# Fitting a nanobody to the helical face of an Aha1-like protein

A surface of small hydrophobic side chains ringed by charges of both signs poses a double problem: a binder has to cover the apolar middle while accommodating the charged rim. Here that surface is the largely helical face of an Activator of Hsp90 ATPase homologue 1/2-like C-terminal domain-containing protein from the Terrabacteria group, and the binder is a nanobody. All structures and outcomes below are computed predictions, plausible but untested by experiment.

Target sequence: MKLDVAFEELLPRPIEAVWAELTDKSAISACLMATDDFKPTIGCRFRMKPLSPLSTEGWVDAEVLELEPPRRMVWSWSVDDRNPPSKVTFMLARNGEGTRLRLRHVGEFDPEVAGMFRDGWPGRIAALVEVITRAEGNA

Starting nanobody: QVQLQESGGGLVQAGGSLRLSCVASGRTSGLSAMVWFRQAPGKERKFVAAIGTKVTRYAESVKGRFTISRDNAKNTVHLQMNSLKPEDTAVYYCHSVDVREGEDYWGKGTQVTVSS

The predicted pose of the binder on its target:
Amino acid sequence: MKLDVAFEELLPRPIEAVWAELTDKSAISACLMATDDFKPTIGCRFRMKPLSPLSTEGWVDAEVLELEPPRRMVWSWSVDDRNPPSKVTFMLARNGEGTRLRLRHVGEFDPEVAGMFRDGWPGRIAALVEVITRAEGNA
Amino acid sequence: QVQLQESGGGLVQAGGSLRLSCVASGRTSGLSAMVWFRQAPGKERKFVAAIGTKVTRYAESVKGRFTISRDNAKNTVHLQMNSLKPEDTAVYYCHSVDVREGEDYWGKGTQVTVSS
């Protein structure tokens, strides 16, 4: 089954500030449940817990494929040997004084796996946005 | 060490309304967005709505009918469900992630049944 989910958020922070939060491993860990291994460098490999809160124990293996500060980061995303690697793309663009954040996850999965990602992303995106915008208010 | 508890479920006829609540207790200061999921019999849990400090999101199937809201003074999130359909029948769960610890928390669920 083809997965193609996309999210767009308008954030009231400059692109450089949003990029800094997006590439902070504590924000990634909190929002996407990534391990502490994440670094914003091409070729960095790291693991995440699955987005579905009901999935069995396991890991998503990820690698930073592309990095163009302050506007683009692409990860590979592997859930198991039966599903081919997919891509998660983060894109930032200036939007007046703020930033437009887009996230897109594209890949092919078994239907149940695709469903878990489709249902898992909305909550994780909301959490990520909250962390990004909260940092301005809590710093 | 967060506990989430849903309430407000019940039986309602199609076209009716229900208001669900999720109360968070314990060390809630690290919680990020609060999320409602639902699980119909024999199906996987599906996203319904999410609320953070500055963002709300809805599943396409509930947009215009459901409204999520937050009462920070009471650590409570509400889901106002209007124009209910039999397809909305499910156990509704609230969920959150502690953004500093990376821990998931789930409520025990509340049953919503919509009869035609």
């Amino acid at each position: 089954m083809k997965l193609d989910v996309a999210f767009e958020e308008l954030l009231p922070r400059p692109i450089e500030a949003v990029w800094a939060e997006l590439t902070d491993k504590s924000a990634i860990s909190a929002c996407l449940m990534a391990t502490d291994d994440f670094k914003p460098t091409i070729g960095c490999r790291f693991r995440m817990k699955p987005l579905s809160p009901l999935s069995t124990e396991g890991w998503v293996d990820a690698e930073v494929l592309e990095l163009e500060p302050p506007r683009r980061m692409v990860w590979s995303w592997s859930v198991d040997d039966r599903n081919p690697p997919s891509k998660v793309t983060f894109m930032l663009a200036r939007n007046g004084e703020g930033t437009r954040l887009r996230l897109r996850h594209v890949g092919e999965f078994d239907p149940e796996v695709a469903g878990m990602f489709r249902d898992g992303w909305p909550g994780r995106i909301a959490a990520l946005v909250e962390v990004i915008t909260r940092a301005e208010g809590n710093a | 060490q967060v506990q989430l508890q849903e309430s407000g479920g019940g039986l309602v006829q199609a076209g009716g309304s229900l208001r669900l609540s999720c109360v968070a207790s314990g060390r809630t200061s690290g919680l990020s967005a609060m999320v409602w999921f639902r699980q119909a019999p024999g199906k996987e849990r599906k996203f319904v709505a999410a609320i953070g400090t500055k963002v709300t999101r809805y599943a396409e199937s509930v947009k215009g009918r459901f409204t999520i809201s937050r009462d920070n003074a009471k650590n409570t999130v509400h889901l106002q469900m209007n124009s209910l359909k039999p397809e909305d029948t499910a156990v509704y769960y609230c969920h959150s992630v502690d953004v500093r610890e990376g821990e998931d928390y789930w409520g025990k669920g509340t049953q919503v049944t919509v009869s035609s």

Numbering runs sequentially along each chain, with no antibody scheme. In the starting model, CDR1 and CDR2 lie along the target helix spanning A126 to R134, CDR3 reaches target A30, R124 and V131, and the framework meets target P53, D119 and P122. Each mutant is made from, and compared with, the working design, meaning the best so far.

## D104H

D104H ranks far lower than the starting design. In CDR3, D104 forms a salt bridge with target R124. A mostly neutral histidine would give up that pairing, which may be why the mutant cannot be placed reliably on the target.

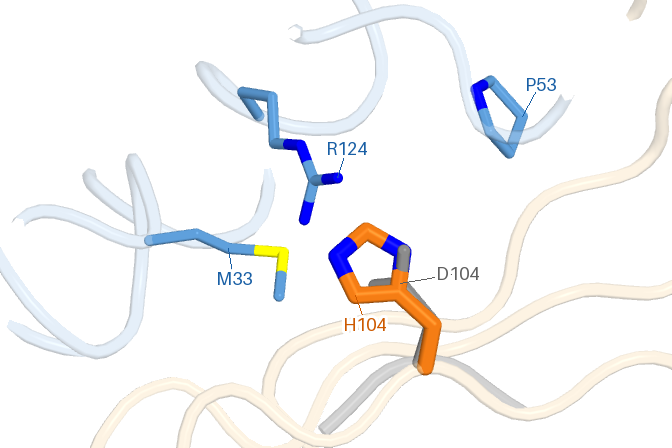
D104H laid onto the working design's pose, with the old side chain gray, the new one orange, and target M33, P53 and R124 blue. Each close-up shows one of several predicted models, with close polar atoms joined by dashes; only those that persist from model to model count as bonds in the text.

## G52N

With G52N, the modelled interaction gets much weaker. The CDR2 glycine only grazes target E130, and the mutant has no dependable binding geometry. Possibly there is too little room for an asparagine so near the helix.

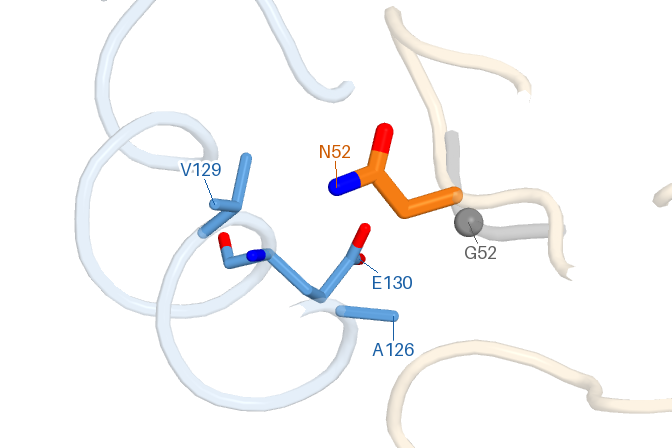
G52N with target A126, V129 and E130.

## L31K/G102N

L31K/G102N brings a large predicted loss. L31 in CDR1 makes a backbone hydrogen bond to target R134, while G102 in CDR3 brushes target M33. A lysine might be repelled by R134, but the mutant's placement is uncertain and the two effects cannot be separated.

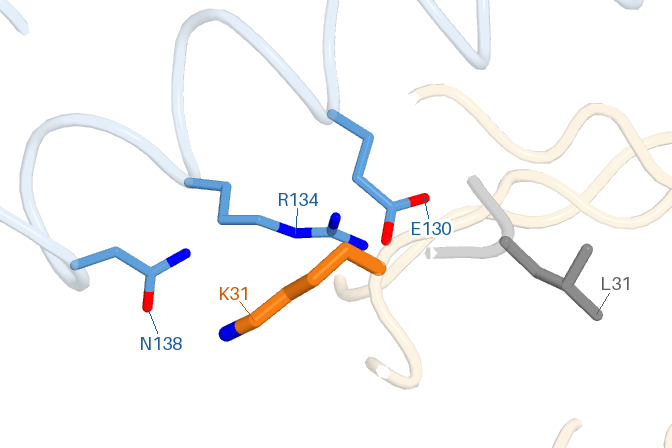
L31K laid onto the working design's pose, with target E130, R134 and N138.

## D104K

The D104K mutant is predicted to bind far more weakly. It puts a positive charge where the aspartate pairs with target R124, presumably turning attraction into repulsion. No convincing complex emerges.

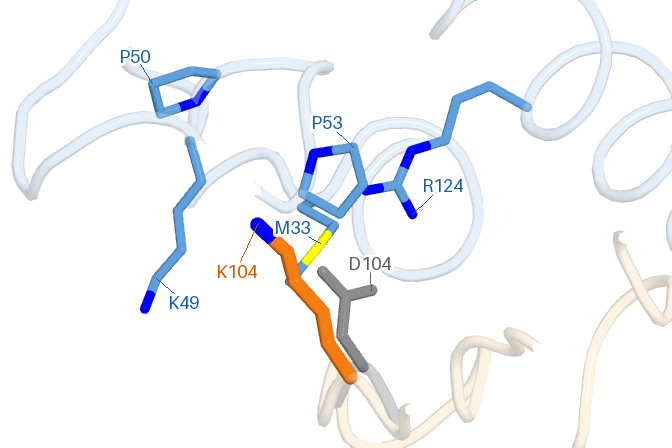
D104K overlaid on the working design's pose, with target M33, K49, P53 and R124.

## R100Y

R100Y ranks about level with the working design and is not kept. The CDR3 arginine has no persistent contact with the target. The tyrosine just reaches target R134, and binder V97 settles against target A30, but these additions apparently count for little.

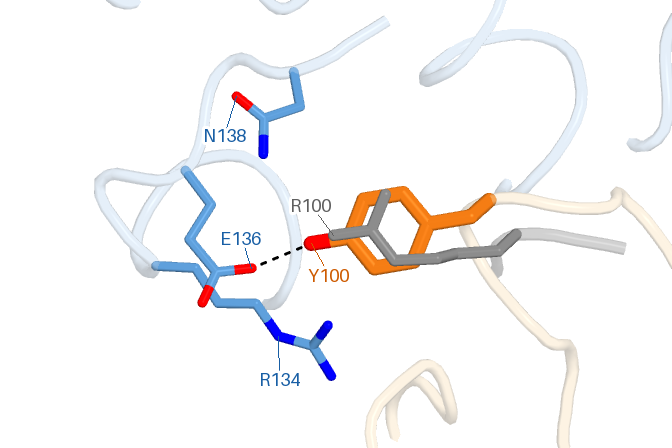
R100Y with target R134, E136 and N138.

## G102V

Predicted affinity is essentially unchanged by G102V, so the glycine stays. Where it only skims target M33, valine rests against target S29, A30 and M33. This CDR3 position seems to have room for a side chain, although extra apolar contact alone brings no clear benefit.

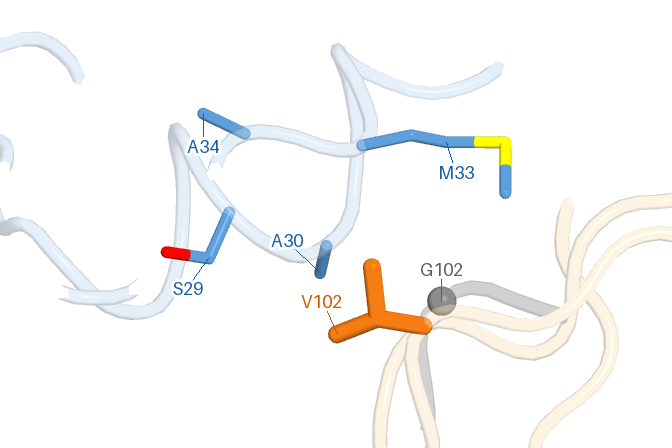
G102V with target S29, A30, M33 and A34.

## S32G

S32G ranks lower. The CDR1 serine sits against target A127, and with glycine the binding mode becomes uncertain. Losing the side chain may both remove that contact and loosen the loop.

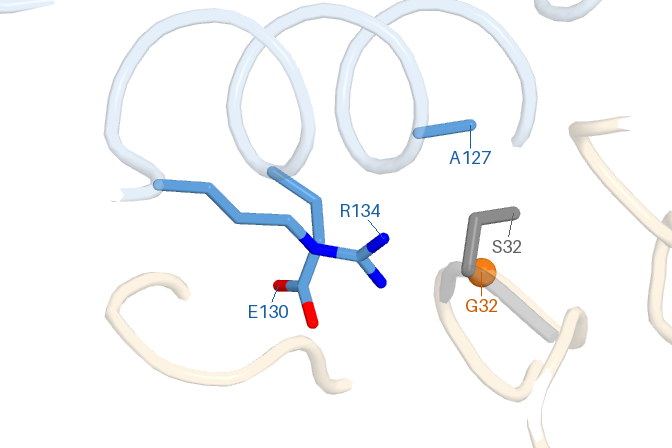
S32G with target A127, E130 and R134.

## S32D/D104N

Predicted affinity decreases sharply with S32D/D104N. An acid replaces the serine lying on target A127, near target E130, while a neutral amide replaces the charged partner of target R124. Either could be costly, and the complex is too poorly defined to tell which matters more.

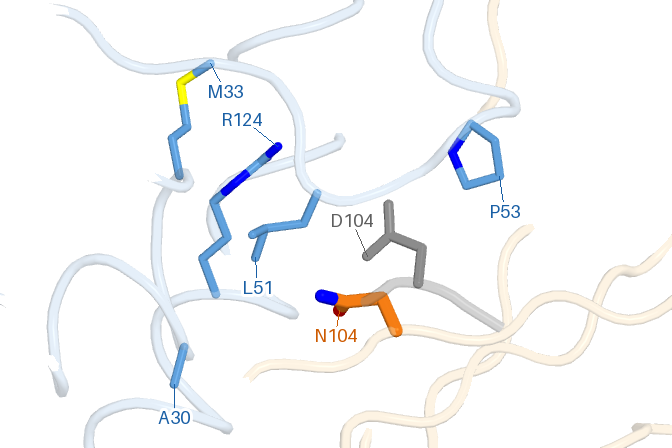
D104N with target A30, M33, P53 and R124.

## L31N

L31N is a predicted loss. The leucine's hydrogen bond to target R134 is a backbone interaction that asparagine could in principle keep, yet the mutant finds no reliable orientation. The contacts do not explain this result.

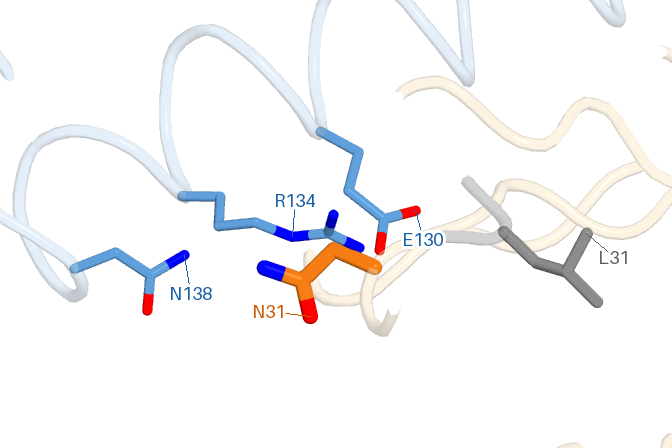
L31N laid onto the working design's pose, with target E130, R134 and N138.

## D104F

D104F makes the modelled interaction much weaker. An aromatic ring might seem suited to nearby target M33 and P53, but no trustworthy arrangement results. Like histidine and lysine, phenylalanine is bulkier than aspartate and lacks the negative charge that pairs with target R124, so either property could be responsible.

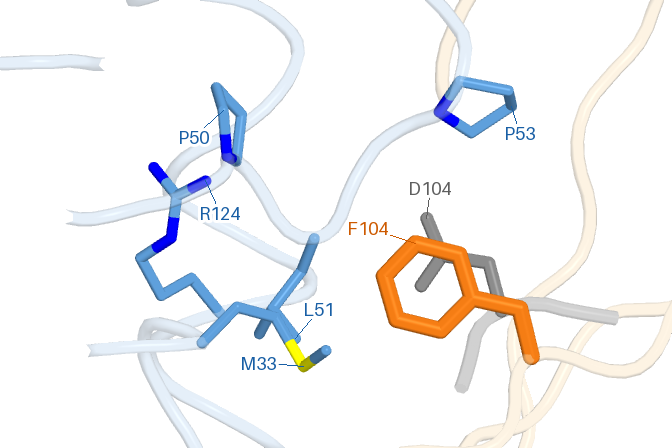
D104F with target M33, L51, P53 and R124.

## S32Q

S32Q ranks far lower. Glutamine is much longer than the serine that meets target A127, and its own contacts cannot be assigned with confidence. Since glycine also loses, I infer that this position suits a small side chain better than a large one or none.

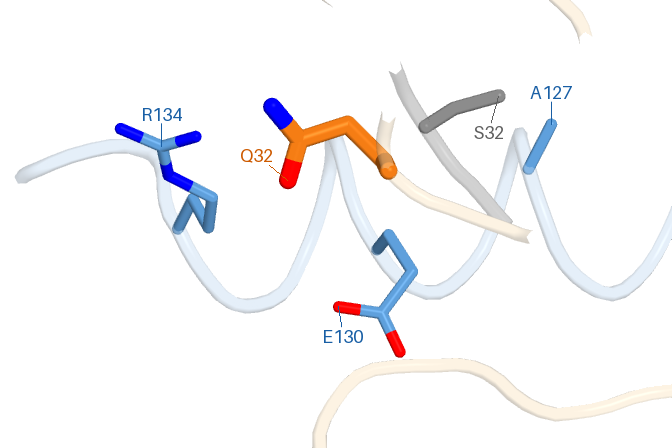
S32Q with target A127, E130 and R134.

## A33Q

A large predicted loss follows from A33Q. The CDR1 alanine lies against target A126, a close apolar contact that probably cannot accommodate a long polar side chain. The model leaves the mutant's position unresolved.

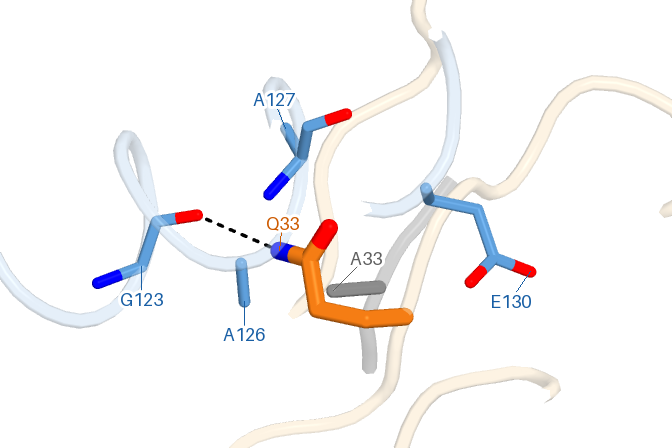
A33Q with target G123, A126, A127 and E130.

## T53S/D104E

T53S/D104E is predicted to bind much more weakly, so the starting sequence remains the working design. T53 in CDR2 hydrogen-bonds to target E130 through both backbone and side chain, and D104 pairs with target R124. The hydroxyl and the charge are both preserved, yet no well-defined complex results. Glutamate may be too long, but the loss of threonine's methyl group could also matter.

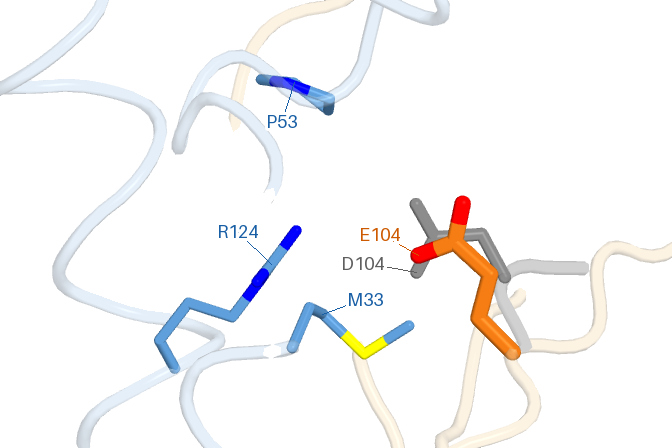
D104E with target M33, P53 and R124.

## V97I

V97I ranks higher and becomes the working design. The CDR3 valine makes only glancing contact with target A30 and R124, whereas isoleucine lies firmly against R124. Its extra carbon probably fills a small gap while keeping the branched, apolar character of the position.

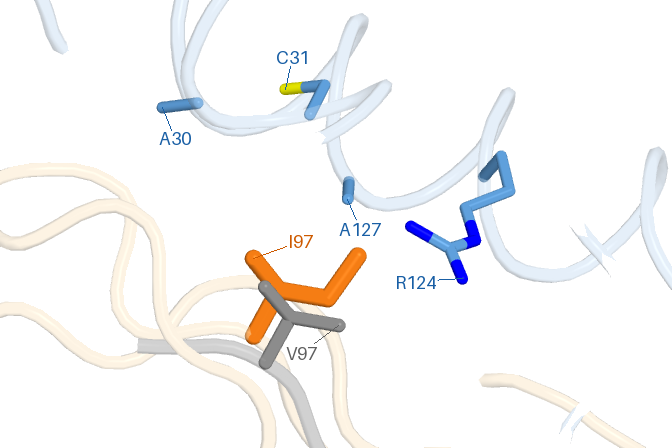
V97I with target A30, C31, R124 and A127.

## G102R

Predicted affinity increases with G102R, which is carried forward alongside V97I. The glycine scarcely reaches target A30 and M33, but arginine runs along target S29 and forms a salt bridge with target D36. Valine adds contact here without a gain, so reach and positive charge are the likely advantages, though that comparison predates V97I.

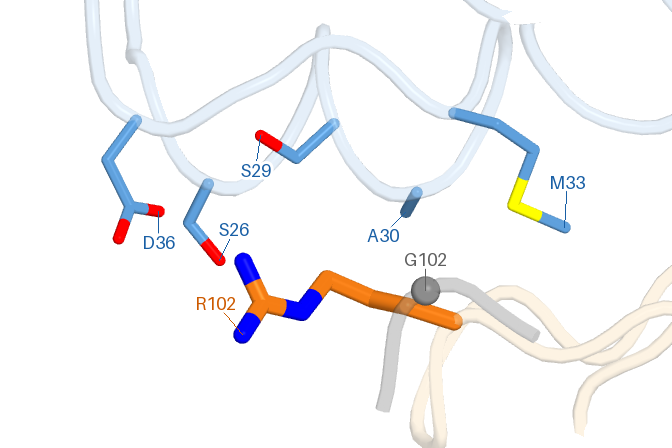
G102R with target S29, A30, M33 and D36.

## V99M

With V99M, the modelled interaction gets far weaker, and the valine stays. V99 in CDR3 nestles among target A30, A127 and V131, while methionine keeps A30 and V131 but loses A127. That modest difference hardly explains so large a drop. Perhaps a long, flexible side chain fits between these helices less well than a compact one.

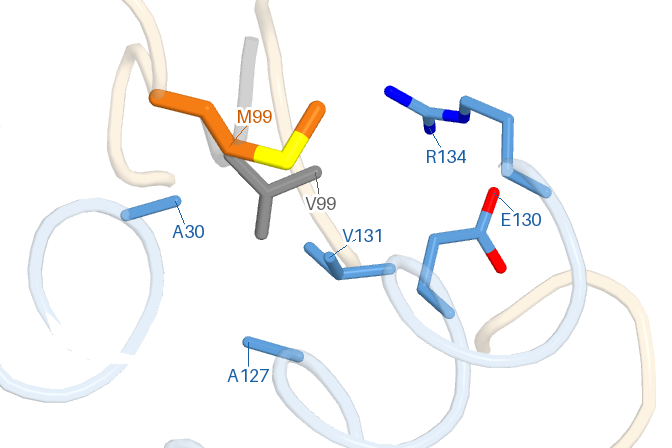
V99M with target A30, A127, E130 and V131.

## S29E/T53G

S29E/T53G is predicted to bind more tightly, and both substitutions are kept. Binder S29 in CDR1 has no lasting target contact, and the new glutamate only brushes target R134, though their charges are complementary. In CDR2, glycine gives up threonine's side-chain hydrogen bond to target E130 but keeps the backbone one, and framework R70 gains a salt bridge with E130. Removing the threonine may open the way for R70, but neither substitution is tested alone.

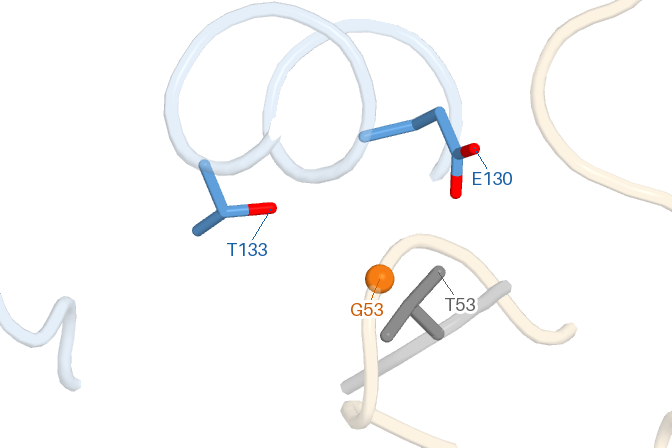
T53G with target E130 and T133.

## S29E/T53G/V97I/G102R

The best design overall carries these four substitutions. It ranks far higher than the start, and its interface is modelled with confidence.

Final nanobody: QVQLQESGGGLVQAGGSLRLSCVASGRTEGLSAMVWFRQAPGKERKFVAAIGGKVTRYAESVKGRFTISRDNAKNTVHLQMNSLKPEDTAVYYCHSIDVREREDYWGKGTQVTVSS

Some CDR3 contacts are rearranged in this model. R102 now pairs with target D37 instead of D36, hydrogen-bonds to the backbone of target A34 and makes a backbone hydrogen bond to target K49, which also forms a salt bridge with binder E103. Binder D104 rests against target M33 and no longer shows its salt bridge with R124, so that bridge may not be the whole reason for its earlier sensitivity.

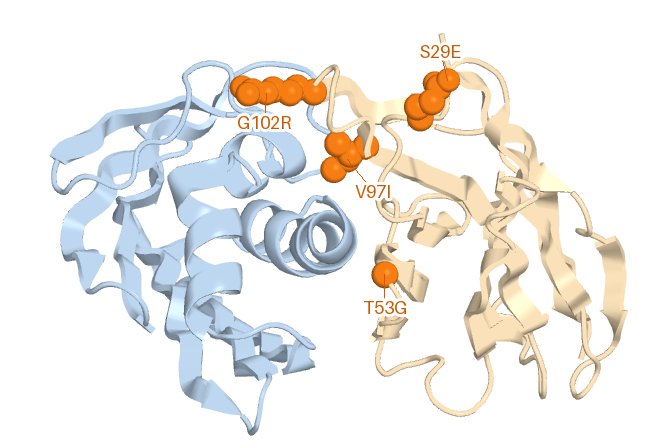
The final complex, with the target pale blue, the binder pale orange and side chains that differ from the start as orange spheres.

## What this target wants from a binder

Against the target's alanine-rich helical surface, the predictions favor compact, closely fitted side chains: serine and alanine at binder positions 32 and 33, isoleucine at 97 and valine at 99. They also favor keeping binder L31, G52 and D104. Binder K46 and F47 on target D119, W106 on target P53 and R57 on target E9 appear in both the starting and final interfaces, although no mutant tests them.

At the rim, the predictions favor complementary charge. Arginine at binder position 102 reaches target D36 or D37, and glycine at 53, introduced together with glutamate at 29, accompanies a salt bridge from binder R70 to target E130. They disfavor longer side chains at binder positions 32, 33, 52 and 99, glycine at 32, asparagine at 31, and every tested replacement of the aspartate at 104, with the caveat that asparagine and glutamate appear there only in double mutants.